# Mutations at the interface of a nanobody and a PqqD family protein

The target was a PqqD family protein from Eubacteriales.

Target sequence: MDDRIHFRRNPDYIYREVAGEAVLVPTGKEAETFFGIASLNATGAFLWKALEKERSFRELQEMFAREYELEEAQSFQDVTEFLETALSRNLVLRC

Starting nanobody binder, numbered sequentially along the chain: DVQLVESGGGLVQPGGSLRLSCAASESIADIELMAWYRQGPGEQRELVAVIFDNGSANYADSVKGRFTISRDNAKNMVYLLMSNLRPEDTAVYYCNRTRRDPWGQGTQVTVSS

Predicted structure:
């Protein structure tokens, strides 16, 4: 229905893989953030990489469901939980 | 913890409408998103609708086009307007953030003739 809100990465976080673990390292103003380095599990890393381009909620949901072969209800819940956390920690921005 | 109290459920005929309300104990103006969930008999709780702080909303496919989530930050209320109700919408409805605790008591919606 309402796909007008879009999401993008905060450009002040750098994606790194350290010993096989995905992390987001704050730079610039974000280096002073309360949360510091953020660890991503595999699904979080996938969604972060998908946000290389600005994407709507529905685009993220569809990409996630296809990648992990999930039912629509599960992908809706999982993407919502990712976005709530990522927005609250300023890792992802609305646009 | 934000306390959330659901109300507005009831018995309704197929095709009917209900408006559910969710009263929050604290300001919701700074909460990035609010959500409605439901749990039918013998089922897991499922996410039904979300609303972001700018008013944008997203819905489960099963309710898209029939349900409308809204929020009133001044009253600390979240609403779910349900239209064209079907028996499969029968469930206890809960509002929450996407985090698991605390859940309220929920409000029962029963769609039956």
């Amino acid at each position: 229905m309402d796909d007008r809100i879009h999401f993008r990465r905060n450009p002040d976080y750098i994606y790194r893989e350290v010993a096989g673990e995905a992390v987001l390292v704050p730079t610039g103003k974000e280096a002073e953030t309360f949360f510091g380095i953020a660890s991503l599990n595999a699904t979080g890393a996938f969604l972060w990489k998908a946000l290389e381009k600005e994407r709507s909620f529905r685009e993220l949901q569809e990409m996630f469901a296809r990648e992990y072969e999930l039912e629509e209800a599960q992908s809706f819940q999982d993407v919502t939980e990712f976005l709530e956390t990522a927005l609250s920690r300023n890792l992802v921005l609305r646009c | 913890d934000v306390q959330l109290v659901e109300s507005g459920g009831g018995l309704v005929q197929p095709g009917g409408s209900l408006r559910l309300s969710c009263a929050a104990s604290e300001s919701i103006a700074d909460i990035e998103l609010m959500a409605w969930y439901r749990q039918g008999p013998g089922e897991q709780r499922e996410l039904v609708a979300v609303i972001f702080d700018n008013g944008s909303a997203n819905y489960a496919d099963s309710v898209k086009g029939r349900f409308t989530i809204s929020r009133d930050n001044a009253k600390n209320m979240v609403y779910l307007l349900m239209s064209n109700l079907r028996p499969e919408d029968t469930a206890v409805y809960y509002c929450n953030r996407t985090r698991r605790d605390p859940w309220g008591q929920g409000t029962q919606v029963t769609v039956s003739s």

All structures and outcomes described here were predicted by a model, not measured experimentally.

## CDR3 and CDR2 along the target's helices

The first step changed the binder's threonine 98 to serine, in CDR3, and the variant was predicted to bind on par with the starting design. Thr98 had only grazed the target's helical Thr80, Glu81 and Glu84, whereas serine, which keeps the hydroxyl without the methyl group, packed against Glu84. Elsewhere, the binder's Glu32 lost its salt bridge to the target's Arg94. The starting design remained the template, the best design so far and the basis for the next mutation.

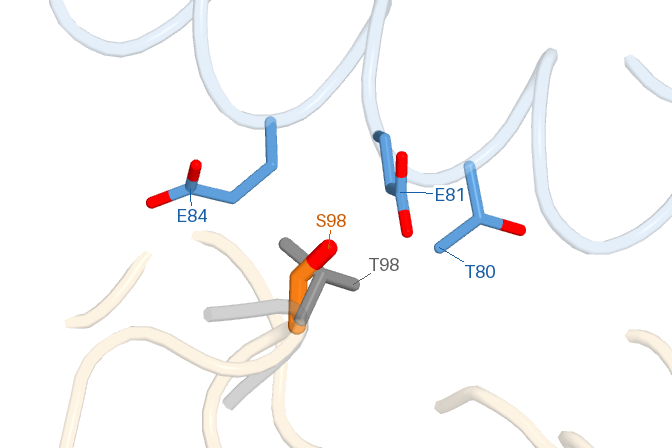
Threonine 98 to serine, with the old side chain in gray, the new one in orange and the target's Thr80, Glu81 and Glu84 in blue. Throughout, dashed lines are the polar contacts of just the one model drawn; the text follows the consensus of the predictions, so the two can differ.

The next mutation, asparagine 58 to lysine in CDR2, weakened the interface according to the model. The binder's Asn58 had rested against the target's Phe57 and Phe76, and with lysine no reliable pose emerged. A long, charged side chain was probably a poor partner for these aromatic rings. The template was kept.

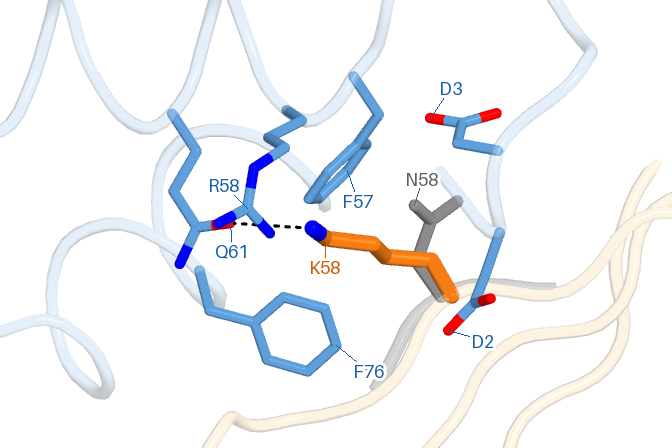
Asparagine 58 to lysine, with target residues including Phe57, Arg58 and Phe76.

With arginine 99 changed to lysine, in CDR3, the binder's predicted hold on the target was stronger. Both side chains are positively charged, and neither made a steady contact with the target at this step, so the contacts did not explain the gain. This variant became the template.

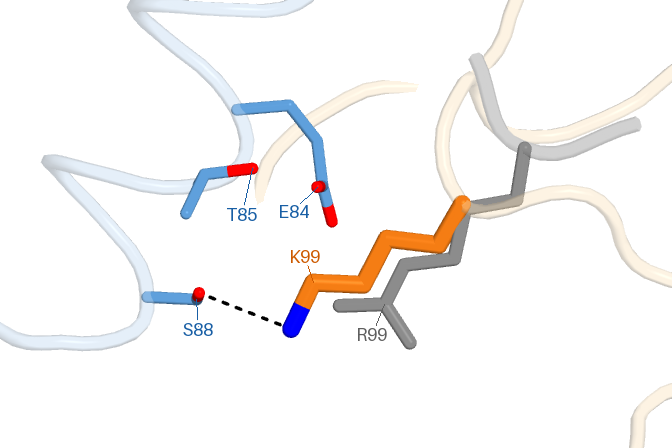
Arginine 99 to lysine, with the target's Glu84, Thr85 and Ser88.

For tyrosine 59 to valine, in CDR2, the prediction was poorer binding. Tyr59 had lightly brushed the target's Glu72 and Phe76, while valine formed a backbone hydrogen bond to the target's Arg58. That bond evidently did not compensate for the missing phenolic ring, and the mutation was dropped.

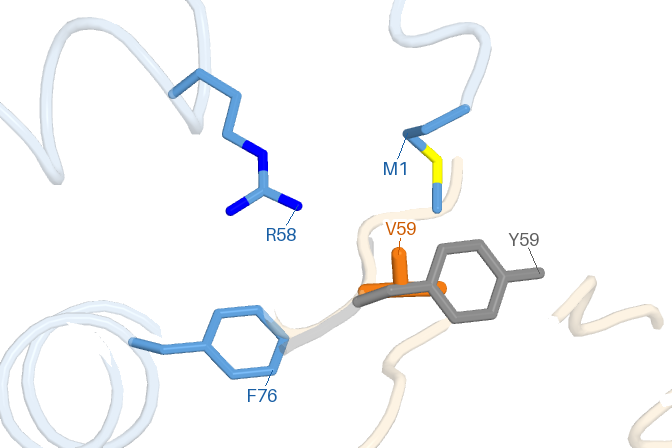
Tyrosine 59 to valine, with the target's Met1, Arg58 and Phe76.

Threonine 98 to serine was then repeated on the Lys99 template, and the variant was expected to associate with the target more readily. Threonine had packed against the target's Glu84, and serine reached Glu81 as well. The binder's Phe52 also gained packing on Ile5, Gly55 a backbone hydrogen bond to Arg4, and Arg100 a hydrogen bond to Ser88. Since the same mutation had been neutral earlier, its benefit appeared to depend on the neighboring lysine. The template now carried both Ser98 and Lys99.

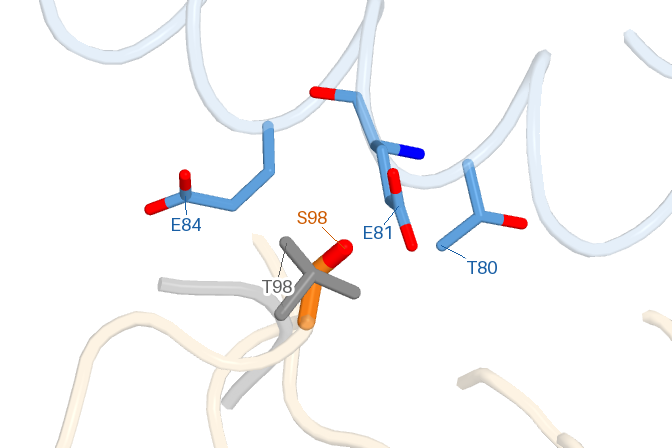
Threonine 98 to serine, with the target's Thr80, Glu81 and Glu84.

## CDR2 beside the target's N terminus

When tyrosine 59 to tryptophan was assessed, the modelled binder underperformed the template. The larger ring still only skimmed the target's Glu72 and Phe76, now along with Met1, and the binder's Gly55 lost its bond to Arg4. Added aromatic surface thus brought no close packing, and tyrosine stayed.

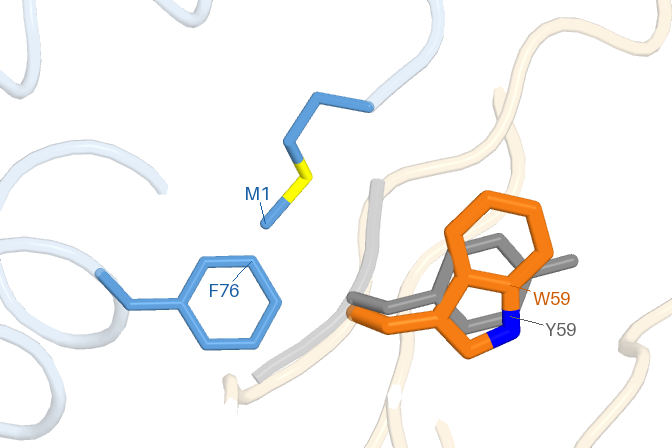
Tyrosine 59 to tryptophan, with the target's Met1 and Phe76.

The tyrosine 59 to arginine variant was predicted to bind far more weakly than the template and was discarded. The model could not place it on the target with confidence. Although Tyr59 lay only loosely against the target's Glu72 and Phe76, a flexible, charged side chain seemed unable to stand in for it.

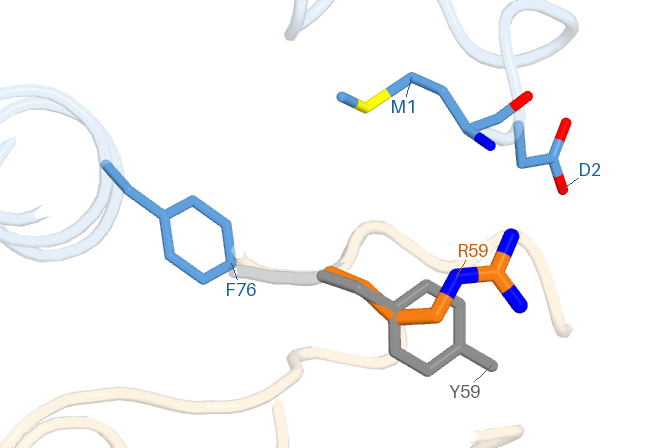
Tyrosine 59 to arginine, with the target's Met1, Asp2 and Phe76.

The model indicated that alanine 57 to tyrosine, also in CDR2, greatly weakened the interface. The binder's Ala57 had made glancing contact with Asp2 in the target's N-terminal loop, and the variant had no dependable pose. A bulky ring may have been hard to accommodate there. The template was unchanged.

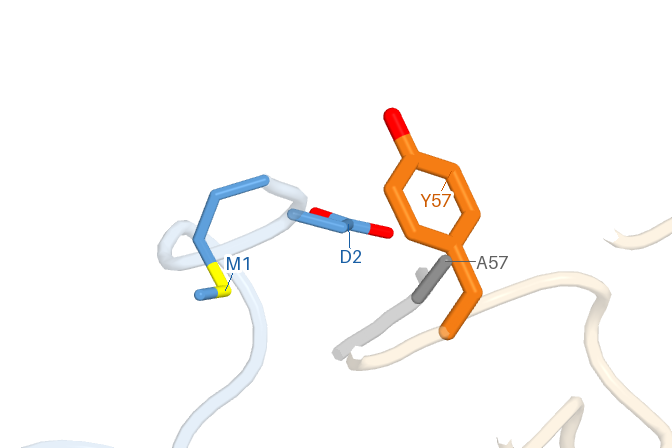
Alanine 57 to tyrosine, with the target's Met1 and Asp2.

## The Glu84 helix and the edges of the site

In the leucine 33 to aspartate variant, the computed hold on the target was much weaker. Leu33, in CDR1, had packed against the target's Thr80 and Glu84, and with aspartate the binder's position became uncertain. The mutation removed nonpolar surface and introduced a negative charge near a glutamate, either of which could have been responsible. Leucine was retained.

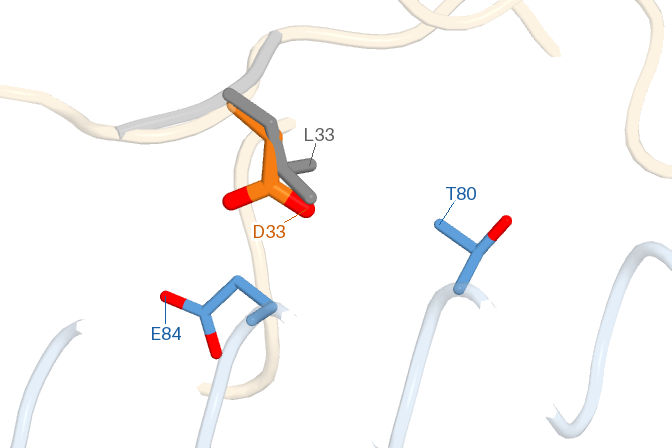
Leucine 33 to aspartate, with the variant laid onto the earlier design's pose beside the target's Thr80 and Glu84.

Arginine 97 to lysine, in CDR3, gave poorer predicted binding. Both residues made only marginal contact with the target's Glu84, but the binder's Ser98 lost its packing on Glu84, and Glu32 drew away from Ser88 and from the like charge of Glu84. Arginine may therefore have helped to position the surrounding loops in a way that charge alone could not, and it was kept.

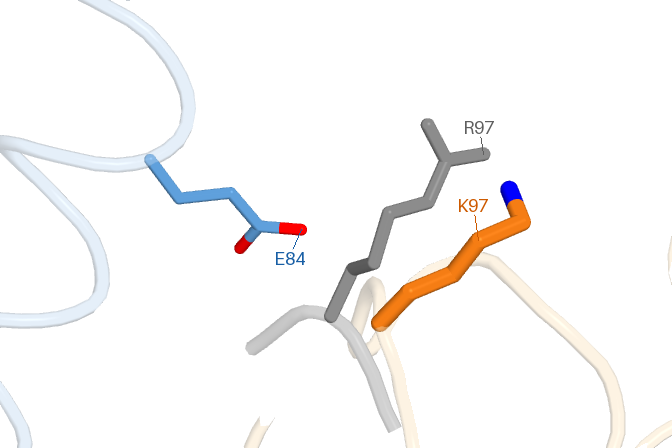
Arginine 97 to lysine, with the target's Glu84.

After serine 98 was changed to asparagine, the binder was expected to associate far less readily than the template. Asparagine packed against the target's Glu81 and Glu84 just as serine had. However, the binder's Leu33 lost contact with Thr80, framework Leu47 with Gln77, and Phe52 with Ile5, while Phe52 picked up Leu83. The larger amide apparently shifted the binder on the helix, and Ser98 stayed.

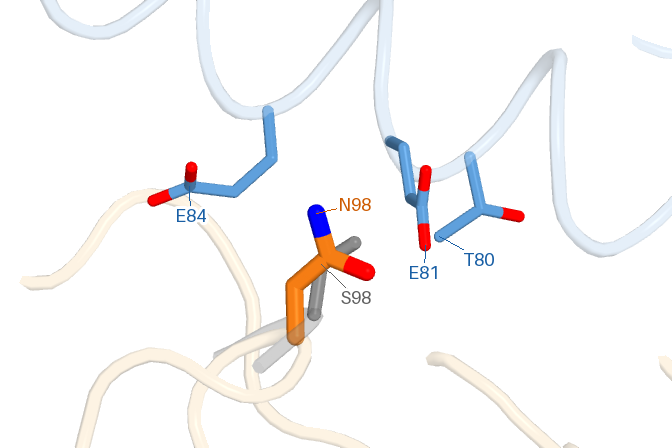
Serine 98 to asparagine, with the target's Thr80, Glu81 and Glu84.

With alanine 57 to isoleucine, the binder fell short of the template in the prediction. A faint contact with the target's Asp2 gave way to an equally faint one with Met1. The binder's Phe52 traded Ile5 for Leu83, and the hydrogen bonds from Gly55 to Arg4 and from Arg100 to Ser88 disappeared. As with tyrosine, extra bulk seemed to unsettle this edge, so the mutation was set aside.

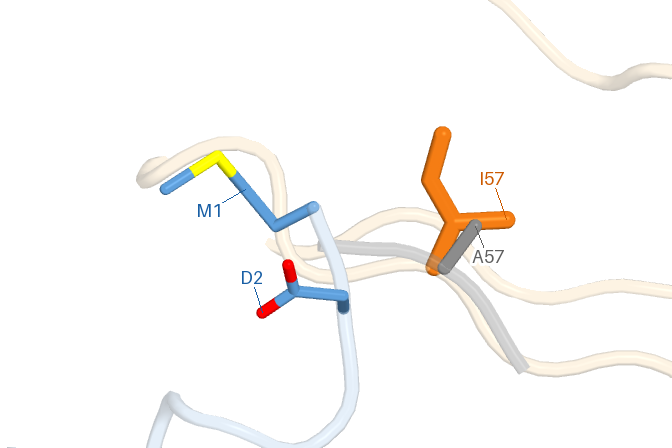
Alanine 57 to isoleucine, with the target's Met1 and Asp2.

The glutamate 32 to tyrosine variant, in CDR1, was predicted to bind about as well as the template. Glu32 had packed on the target's Leu87 and Ser88 while lying close to the like charge of Glu84. Tyrosine kept that packing, removed the charge and reached Arg94 on a target strand, although the binder's Gly55 lost its bond to Arg4. With no net gain, the template stood.

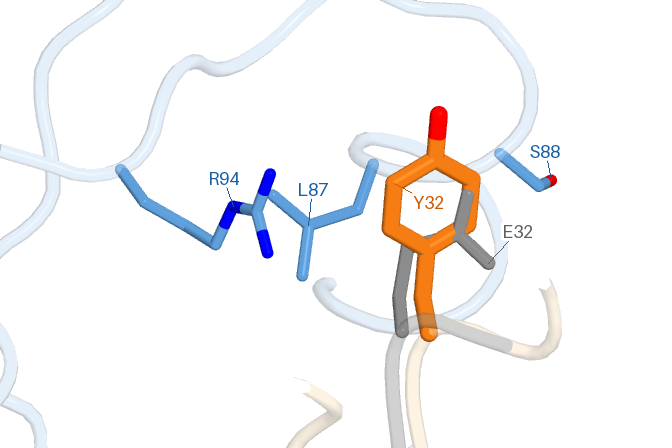
Glutamate 32 to tyrosine, with the target's Leu87, Ser88 and Arg94.

According to the model, arginine 100 to tyrosine severely weakened the interface. Arg100, in CDR3, had packed against the target's Glu84, formed a salt bridge with it and hydrogen-bonded to Ser88. The tyrosine variant yielded no trustworthy pose, plausibly because a neutral ring could not replace the charge pairing. It was not carried forward.

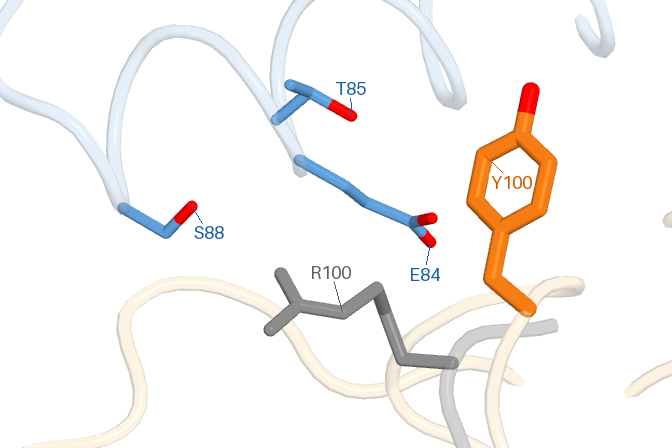
Arginine 100 to tyrosine, with the target's Glu84, Thr85 and Ser88.

## CDR2 and CDR1 around the target's nonpolar surface

Changing tyrosine 59 to phenylalanine loosened the binder's predicted hold. The ring still brushed the target's Glu72 and Phe76, and now Met1, but the binder's Gly55 and Arg100 lost their hydrogen bonds to Arg4 and Ser88. Only a hydroxyl had been removed, which suggested that it mattered, though the residue's own contacts did not show why. Tyr59 was again retained.

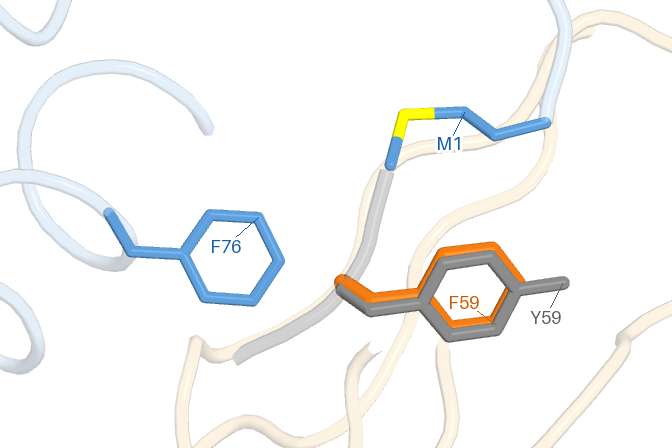
Tyrosine 59 to phenylalanine, with the target's Met1 and Phe76.

For asparagine 58 to alanine, the computed result was much poorer binding, and the mutation was dropped. No convincing pose was found. Alanine is nonpolar, but its single methyl group was probably too small to cover the target's Phe57 and Phe76 as asparagine had.

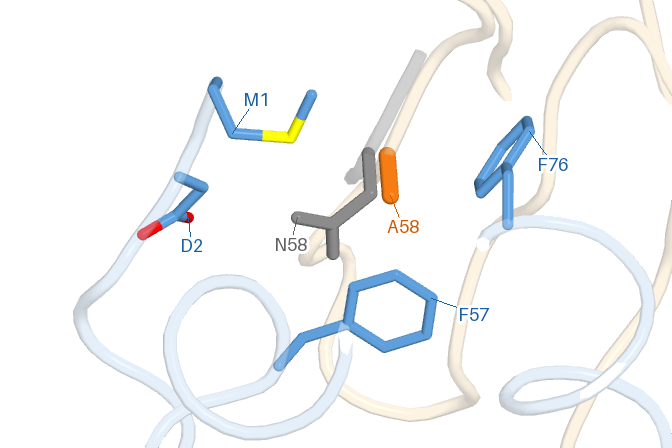
Asparagine 58 to alanine, with the target's Met1, Asp2, Phe57 and Phe76.

The alanine 57 to arginine variant was expected to associate less readily than the template. Although alanine had grazed the target's acidic Asp2, arginine found no steady partner. The binder's Phe52 again exchanged Ile5 for Leu83, and Gly55 lost its bond to Arg4. Aromatic, aliphatic and charged replacements had now all fared worse, pointing to size as the likely problem. Alanine remained.

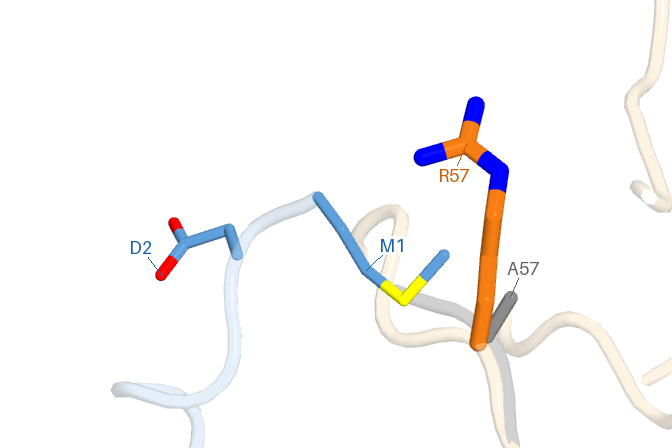
Alanine 57 to arginine, with the target's Met1 and Asp2.

On assessment of asparagine 58 to valine, the modelled binder outperformed the template. Valine packed on the target's Phe57 and Phe76 as asparagine had, but with a compact nonpolar side chain that presumably suited the rings better, being fuller than alanine and free of lysine's length and charge. The binder's Asn54 gained contact with Arg94. Gly55 lost its bond to Arg4, and Arg100 its packing on Glu84 and bond to Ser88, so those contacts were evidently dispensable here. This variant became the template.

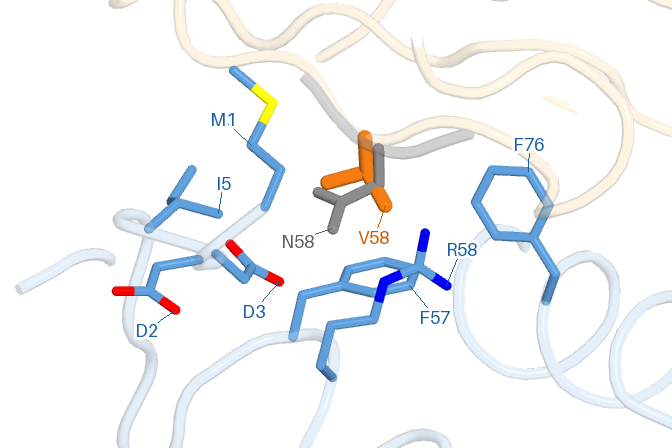
Asparagine 58 to valine, with target residues including Ile5, Phe57 and Phe76.

The glutamate 32 to lysine variant was predicted to bind more strongly than the template. Lysine kept the packing on the target's Leu87, gave up that on Ser88 and removed the like-charge pairing with Glu84, while the binder's Arg100 regained its hydrogen bond to Ser88. Because neutral tyrosine had brought no gain on the previous template, positive charge near the acidic helix may have mattered, although Lys32 formed no salt bridge. The mutation was kept.

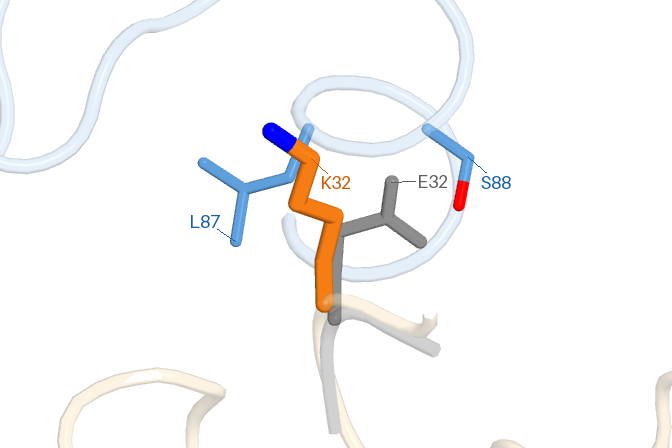
Glutamate 32 to lysine, with the target's Leu87 and Ser88.

## What the target wants from a binder

The best design overall carried Lys32, Val58, Ser98 and Lys99. It was predicted to bind far better than the starting design, with a confidently modelled interface.

Final sequence: DVQLVESGGGLVQPGGSLRLSCAASESIADIKLMAWYRQGPGEQRELVAVIFDNGSAVYADSVKGRFTISRDNAKNMVYLLMSNLRPEDTAVYYCNRSKRDPWGQGTQVTVSS

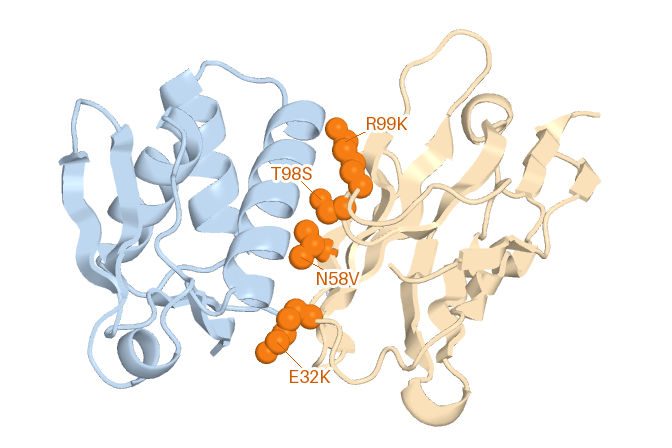
The whole final complex, with the target in pale blue, the binder in pale orange and the side chains that differ from the start as orange spheres.

The predictions favored nonpolar side chains over the center of the site. The binder's Phe52 packed on the target's Ile5, Phe7, Phe57 and Leu87, Leu47 and Val50 on Phe76 and Thr80, and Ala60 on Phe76, while Asp53 formed a salt bridge with Arg94 nearby. None of these was mutated, so their roles rested on contacts alone. Among the tested positions, the predictions favored a compact nonpolar residue at binder position 58, against the target's Phe57 and Phe76, and leucine over aspartate at position 33, against Thr80 and Glu84.

Around the target's acidic helix, they favored positive charge. In the final model the binder's Arg100 paired with Glu84, Lys99 had come to pair with Glu81, and Lys32 lay against Leu87. The particular side chain mattered too, with arginine preferred at position 97, lysine at 99, and a small serine at 98 once Lys99 was present.

The predictions argued against negative charge close to the target's Glu84, loss of the binder's Arg100, asparagine at position 98, and either a very small or a long, charged residue at 58. They also disfavored enlarging the binder's Ala57 or replacing Tyr59, even though both made only slight contact with the target.